Q: The target is spermidine synthase/S-adenosylmethionine decarboxylase from Bacteroidales, possibly a single domain of it: MAKEILIDFFNCDTLVIDNLEALKKITKLIVEEINSKIVEETWHVFQPVGITYVAVIAKSHVTIHTWPEKKAAAVDIFSCEDSIPDNFIERIQSEFHAESHKKQIVIRYI

The starting minibinder is: MSFRKFLEEQLAKIYEALLNPDASEEEVLKVFEEVAEEVEKEFEKQLKEIMKRGDGEEGGRELRELKRDFGSFKKIFRRKLKNFLERQ

Predicted complex (target, then binder):
């Protein structure tokens, strides 16, 4: 079974979440943590504010949406792994310099 | 206040200006100008304070972080200004 990990990060560092290269680095770290590889990537830099980044990974995806004006980021991870590494989300939170997060895990019956 | 927090507050002024539907081009450009002046002034201030303390290992770390944060700010600032000018 696959799962989706939906994570909202709050009070993020705007120097990170308004920075496409920083989002690419964070995505690479996420993908390595779940033992996968980025196959393709695309993004859109919204005017005047906001970034959406999408990475296609082996049999799955990672997405990041940012609201720099709200200091918020939403991360979606579609994972085929049965377990989440210890402190995985806390490490991502540290990369965003976020003060808190809320998560949801959704099981996919595929 | 930390330099990173200061930069965050300065970027918030830019976001507010860019998202204000009633702001004129001149008003928005003035916000960019004022933010640039304040950030450069604060960067020089923080740089001087780090150099005066001379804390060796800790001072070196602080200097690298200061320069990194300033560089990150400049990249975002330039992109926002360029995109704003292109939309006018």
């Amino acid at each position: 079974m696959a799962k989706e990990i939906l994570i909202d990060f709050f009070n993020c560092d705007t120097l990170v979440i308004d920075n496409l290269e920083a989002l690419k680095k964070i995505t690479k770290l996420i993908v390595e943590e779940i033992n996968s590889k980025i196959v393709e990537e695309t993004w859109h830099v919204f005017q005047p504010v906001g970034i959406t980044y999408v990475a296609v990974i082996a049999k799955s995806h990672v997405t990041i949406h940012t609201w720099p004006e709200k200091k918020a980021a939403a991360v979606d991870i579609f994972s085929c792994e049965d377990s989440i590494p210890d402190n995985f989300i806390e490490r991502i939170q540290s990369e965003f310099h976020a003060e808190s997060h809320k998560k949801q895990i959704v099981i996919r019956y595929i | 206040m930390s330099f990173r927090k200061f930069l965050e507050e300065q970027l918030a002024k830019i976001y507010e200006a860019l998202l204000n539907p009633d702001a004129s081009e001149e008003e928005v450009l003035k916000v960019f100008e004022e933010v640039a002046e304040e950030v450069e002034k604060e960067f020089e201030k923080q740089l001087k304070e780090i150099m005066k303390r001379g804390d060796g290992e800790e001072g070196g770390r602080e200097l690298r972080e200061l320069k990194r944060d300033f560089g990150s700010f400049k990249k975002i600032f330039r992109r926002k200004l360029k995109n704003f000018l292109e939309r006018q």

A: Every structure and outcome here is computed, with the predicted interface assessed and nothing measured.

Q: Does predicted binding rise after the replacement Leu19Asn?

A: No, it falls sharply. Leu19, on the binder's first helix, rests against the target's Pro48, Val49 and Glu69, whereas asparagine only grazes the first two. A small polar group probably covers this largely nonpolar patch poorly. Leucine stays.

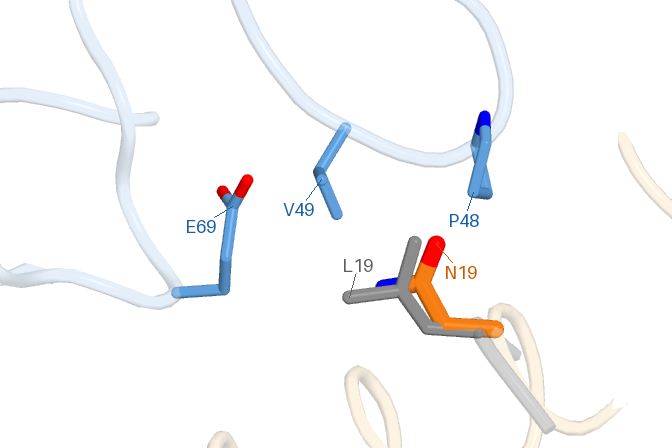
Leu19Asn near the target's Pro48, Val49 and Glu69, with the old side chain gray, the new one orange and target residues blue. Only one of the repeated predictions is pictured each time, with dashes for its possible hydrogen bonds; the text counts only contacts that most of the models share.

Q: Is the binder predicted to bind better with Ser72Val?

A: Yes, better. Both residues, on the third helix, touch the target's Leu15, but valine offers it a hydrocarbon surface in place of a hydroxyl, likely a better match. The binder's Arg79 also gains contact with the target's Val45. This candidate becomes the working design.

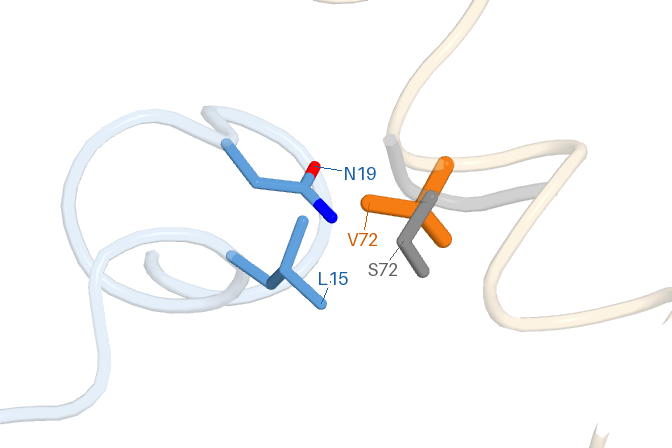
Ser72Val beside the target's Leu15 and Asn19.

Q: Is the Tyr15Phe/Lys80Glu version a better predicted binder than the working design?

A: No, a far poorer one, with no reliable placement on the target. In the working design, Tyr15 on the first helix hydrogen-bonds to the target's Asp18. Lys80 on the third forms a salt bridge with that aspartate and a hydrogen bond to the target's Pro48 backbone. Removing a hydroxyl and putting a negative charge near Asp18 could both hurt, but this candidate cannot separate them.

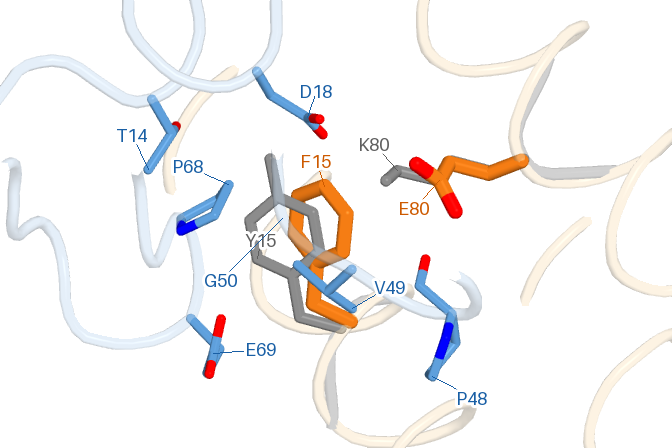
Tyr15Phe/Lys80Glu laid onto the earlier design's pose, near the target's Asp18, Pro48 and Val49.

Q: Is Leu7Lys/Arg87His predicted to be better, worse or the same?

A: Much worse. Lys7, on the first helix, keeps leucine's contact with the target's Leu15 and adds a salt bridge to its Asp13. His87, near the binder's end, leans on the target's Gln47, which arginine only brushed. These apparent gains don't explain the loss. A charge beside Leu15 may be costly, but neither replacement is isolated.

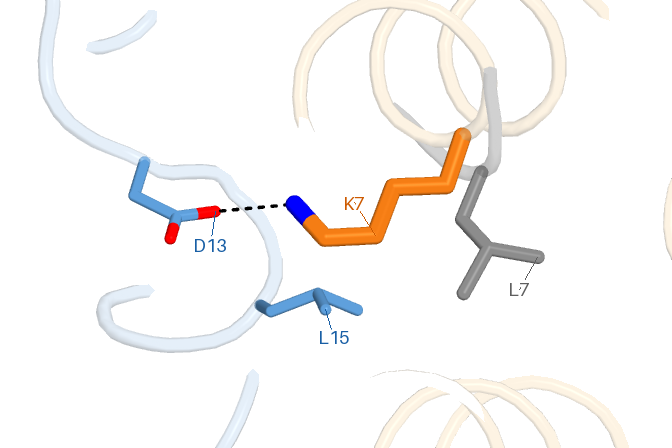
Leu7Lys beside the target's Asp13 and Leu15.

Q: What is your estimate for Tyr15Phe alone: does it strengthen, weaken or preserve binding?

A: It weakens it, by this estimate. The ring still meets the target's Thr14, Asp18, Val49, Pro68 and Glu69, but the hydrogen bond to Asp18 is gone. The hydroxyl appears to matter, despite added contacts from the binder's Arg4 and Leu11. This loss is smaller than that of Tyr15Phe/Lys80Glu, suggesting that Glu80 does further harm.

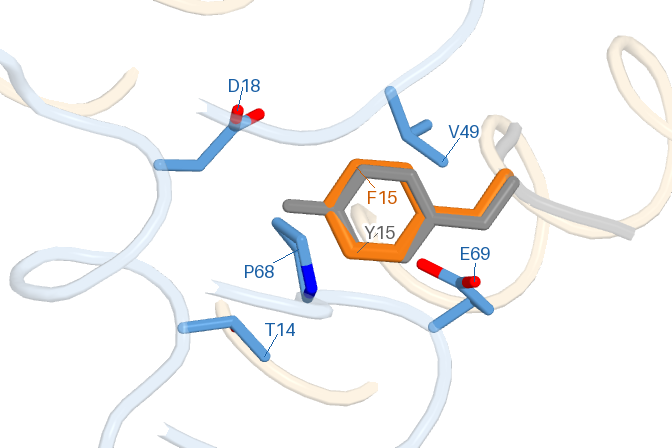
Tyr15Phe among the target's Thr14, Asp18, Val49, Pro68 and Glu69.

Q: Is Asn83His likely to reinforce the interaction?

A: No, the prediction leaves it about as is. On the third helix, both asparagine and histidine lie against the target's Gln47 and hydrogen-bond to it, so they seem to do the same job. Asn83 remains.

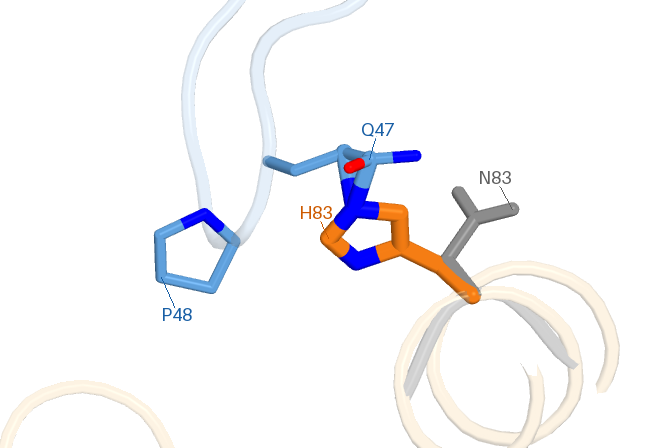
Asn83His near the target's Gln47 and Pro48.

Q: Does computed binding go up with Tyr15Asn/Leu18Val?

A: No, it goes down. Asn15 keeps a hydrogen bond to the target's Asp18 and contact with its Val49, but gives up the rest of the ring's broad footprint. Val18, on the first helix, touches the target's Pro48 as leucine does. Elsewhere, the binder's Glu8 and Leu11 gain contacts while its Val72 and Asn83 lose some. The missing ring is a plausible cause, though valine may contribute.

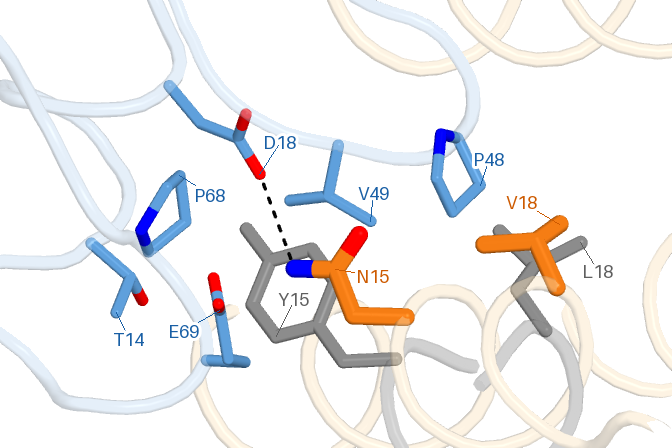
Tyr15Asn/Leu18Val with the target's Thr14, Asp18, Pro48, Val49, Pro68 and Glu69.

Q: Does the binder hold the target better in the model with Leu18Tyr/Arg87Lys?

A: No, far worse. Tyr18 still meets the target's Pro48, and Lys87 settles against its Gln47, so the contacts offer no clear reason. Both candidates that replace Arg87 fare badly, but each carries another replacement, which leaves arginine's importance unproven.

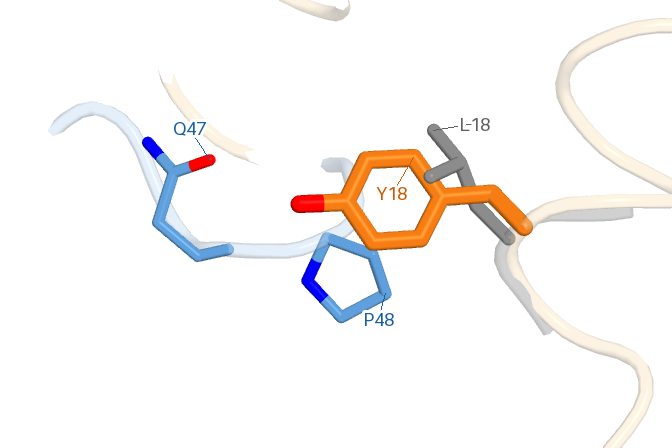
Leu18Tyr beside the target's Gln47 and Pro48.

Q: Would the Lys80His version be expected to outdo the working design?

A: Yes, it is the better predicted binder. Histidine hydrogen-bonds to the target's Asp18, replacing lysine's salt bridge and its bond to the target's Pro48 backbone. The binder's Leu18 also loses touch with Pro48. The contacts alone don't explain the gain; perhaps a compact, mostly neutral donor is easier to bury here. His80 joins Val72 in the working design.

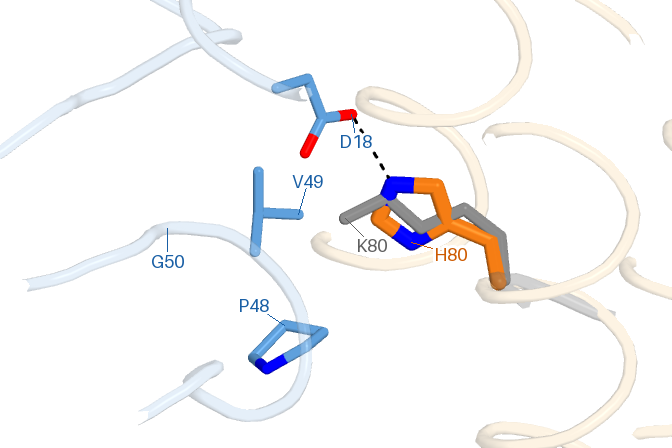
Lys80His near the target's Asp18, Pro48, Val49 and Gly50.

Q: Does Asn83Asp come out better, worse or the same in the prediction?

A: About the same. In the current working design, Asn83 touches the target's Gln47 without a hydrogen bond. Aspartate keeps the contact and adds that bond, to no clear benefit, so this candidate is set aside.

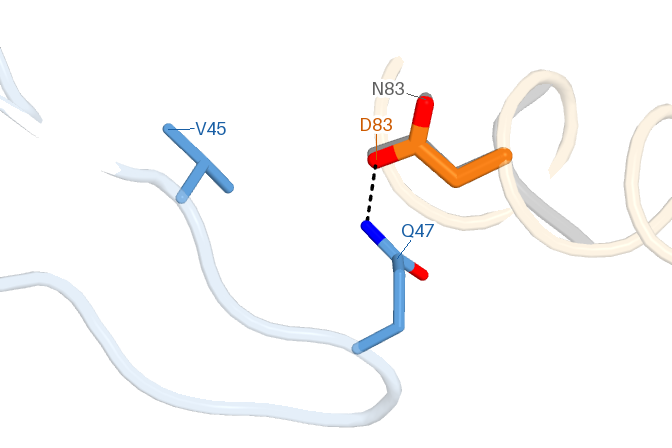
Asn83Asp near the target's Val45 and Gln47.

Q: Would you estimate that Lys75Asn strengthens, weakens or preserves binding?

A: It preserves it, by this estimate. Neither residue at this third-helix position makes lasting contact with the target, which probably explains the indifference. The binder's Glu8 newly touches the target's Thr14, without evident effect. Lys75 stays.

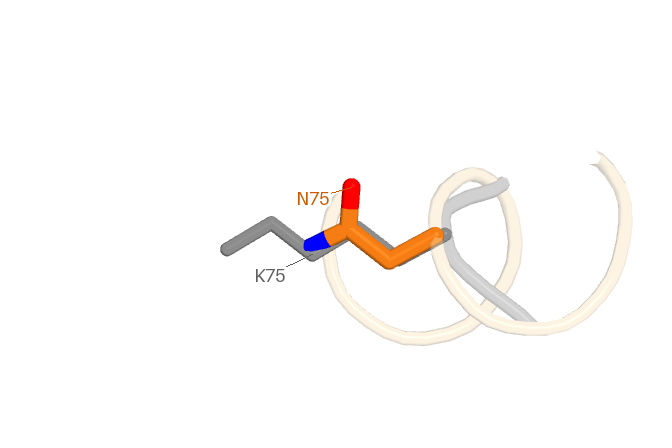
Lys75Asn, with no target residue close enough to draw.

Q: Is the modelled interaction reinforced by Lys67Ile?

A: No, it is likely left as is. This third-helix position also has no consistent partner on the target, so the added hydrophobic surface seems to have nothing there to cover. The working design is unchanged.

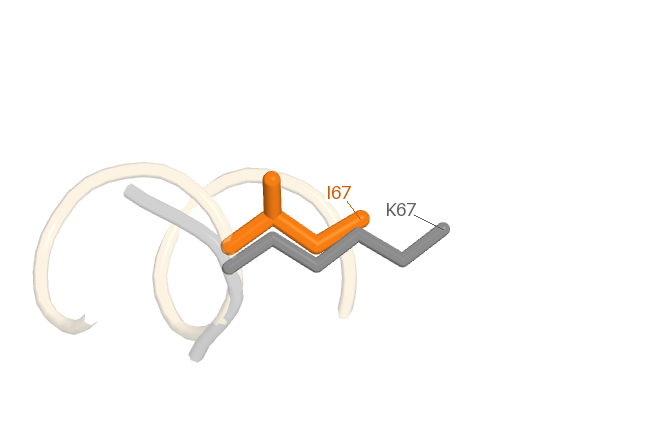
Lys67Ile, with no target residue near enough to show.

Q: Does predicted binding increase after Glu8Lys/Leu11Ile?

A: No, it stays flat. On the first helix, Glu8 forms a salt bridge with the target's Lys71, while Lys8 lies against its Asp13 and Leu15 instead. Ile11 only skims the target's Thr14, where leucine makes firmer contact. The binder's Lys5 also no longer sits near the like charge of Lys71. Gains and losses may cancel, and neither replacement is kept.

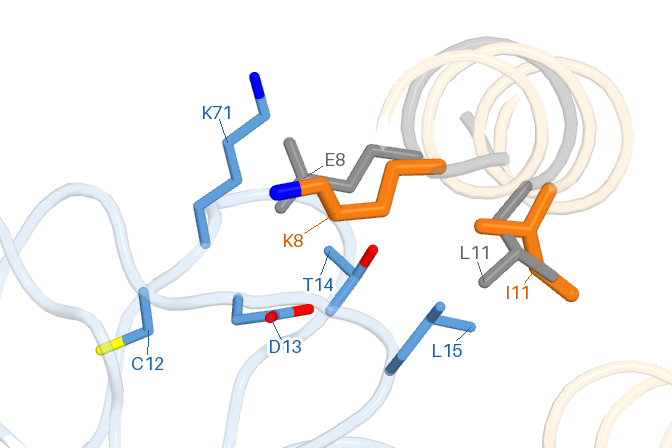
Glu8Lys/Leu11Ile near the target's Asp13, Thr14, Leu15 and Lys71.

Q: Is the binder expected to bind better with His80Tyr?

A: No, worse. Tyr80 keeps the hydrogen bond to the target's Asp18 and presses against both Asp18 and Val49. However, the binder's Tyr15 loses its contacts with the target's Thr14 and Asp18, including the hydrogen bond, and bonds to the target's Pro68 backbone instead. The larger ring seems to displace Tyr15, a cost that new contacts from the binder's Arg4 do not repay. Histidine stays.

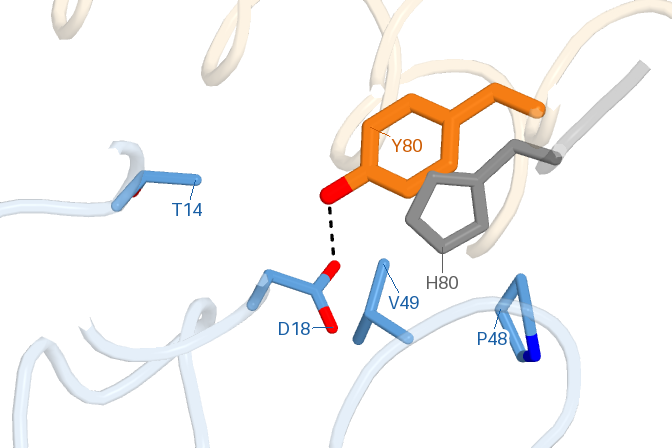
His80Tyr among the target's Thr14, Asp18, Pro48 and Val49.

Q: Is the Glu8Gln/Asn83Asp version a better binder than the working design, by prediction?

A: Yes, it is. Gln8 gives up the salt bridge to the target's Lys71, lies against its Asp13, and hydrogen-bonds to both Asp13 and the Thr14 backbone. An amide can donate hydrogen bonds, and it avoids putting a negative charge near Asp13. Asp83 again bonds to the target's Gln47. Since Asn83Asp alone made little difference, Gln8 probably drives the gain, though the two may cooperate. Both enter the working design.

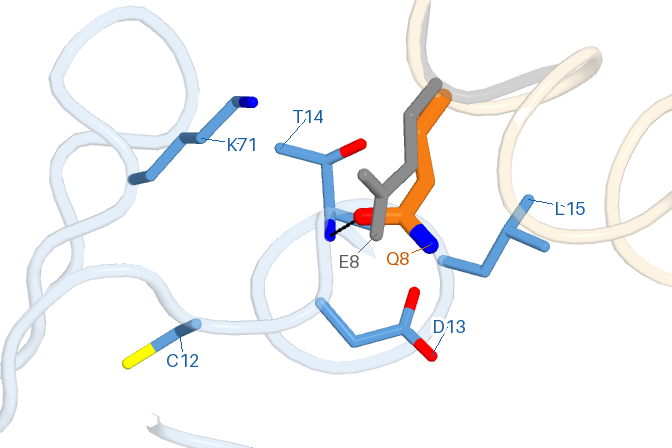
Glu8Gln near the target's Asp13, Thr14, Leu15 and Lys71.

Q: Is Leu11Met better, worse or the same for computed binding?

A: Much the same. Leucine sits against the target's Thr14, while methionine makes glancing contact with its Thr14, Leu15 and Asp18. The binder's Val72 also loses touch with Leu15. The longer, more flexible side chain appears to offer no net gain, so Leu11 stays.

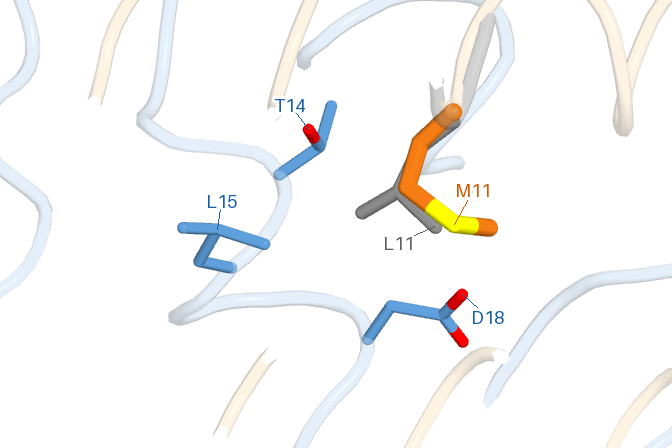
Leu11Met beside the target's Thr14, Leu15 and Asp18.

Q: By your estimate, does Arg4Leu strengthen, weaken or preserve binding?

A: It is predicted to preserve it. Arg4, early in the first helix, forms a salt bridge with the target's Asp13 and touches its Leu15. Leucine touches both without the bridge. The binder's Gln8 loses its hydrogen bonds, while its Leu11 gains contact with Leu15. Nonpolar contact may offset the lost polar bonds. Arg4 is retained.

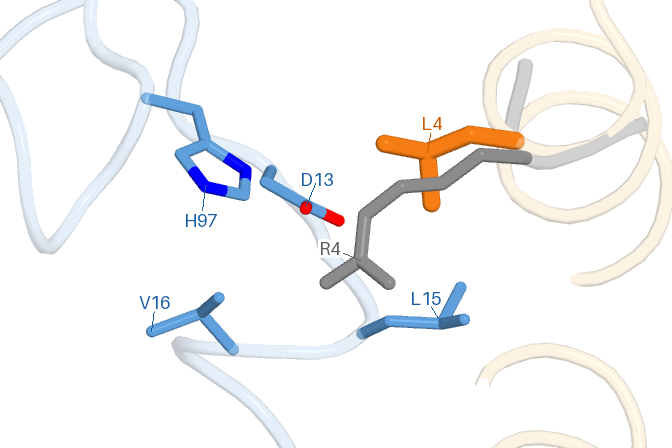
Arg4Leu near the target's Asp13, Leu15, Val16 and His97.

Q: Which design comes out best overall?

A: The one carrying Glu8Gln/Ser72Val/Lys80His/Asn83Asp. It is predicted to bind far better than the starting design, with a confidently modelled interface. Its sequence is: MSFRKFLQEQLAKIYEALLNPDASEEEVLKVFEEVAEEVEKEFEKQLKEIMKRGDGEEGGRELRELKRDFGVFKKIFRRHLKDFLERQ

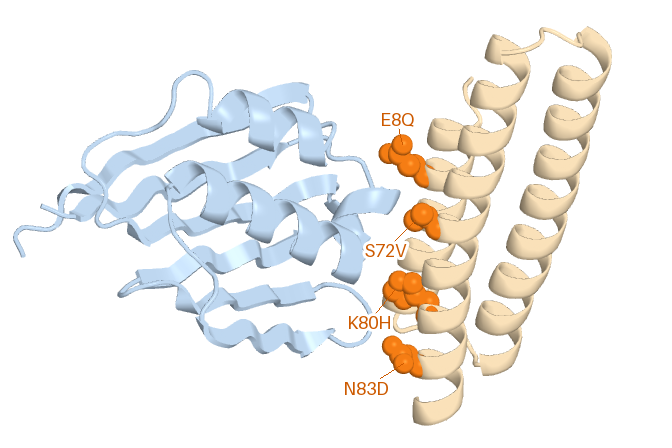
The whole final complex, with the target pale blue, the binder pale orange and the side chains that differ from the start as orange spheres.

Q: What does this target want from a binder?

A: The predictions favor nonpolar cover in two places. The binder's Leu7, Val72 and Ile76 gather around the target's Leu15, and its Leu19 covers the target's Pro48 and Val49. Small polar residues do worse at binder positions 19 and 72.

The target's Asp18 is the polar hub, held by the binder's Tyr15, Arg79 and His80. Position 15 appears to need both ring and hydroxyl. Position 80 does best with a compact hydrogen-bond donor; bulky tyrosine, and probably a negative charge, are best avoided there.

Near the target's Asp13 and Thr14, the predictions lean toward a neutral amide at binder position 8. Positions 4, 11 and 83 accept some variety, and positions 67 and 75, which lack steady contact, offer no gain with the residues tried. Replacing the binder's Leu7, Leu18 or Arg87 calls for caution, though the predicted losses there all come from paired replacements.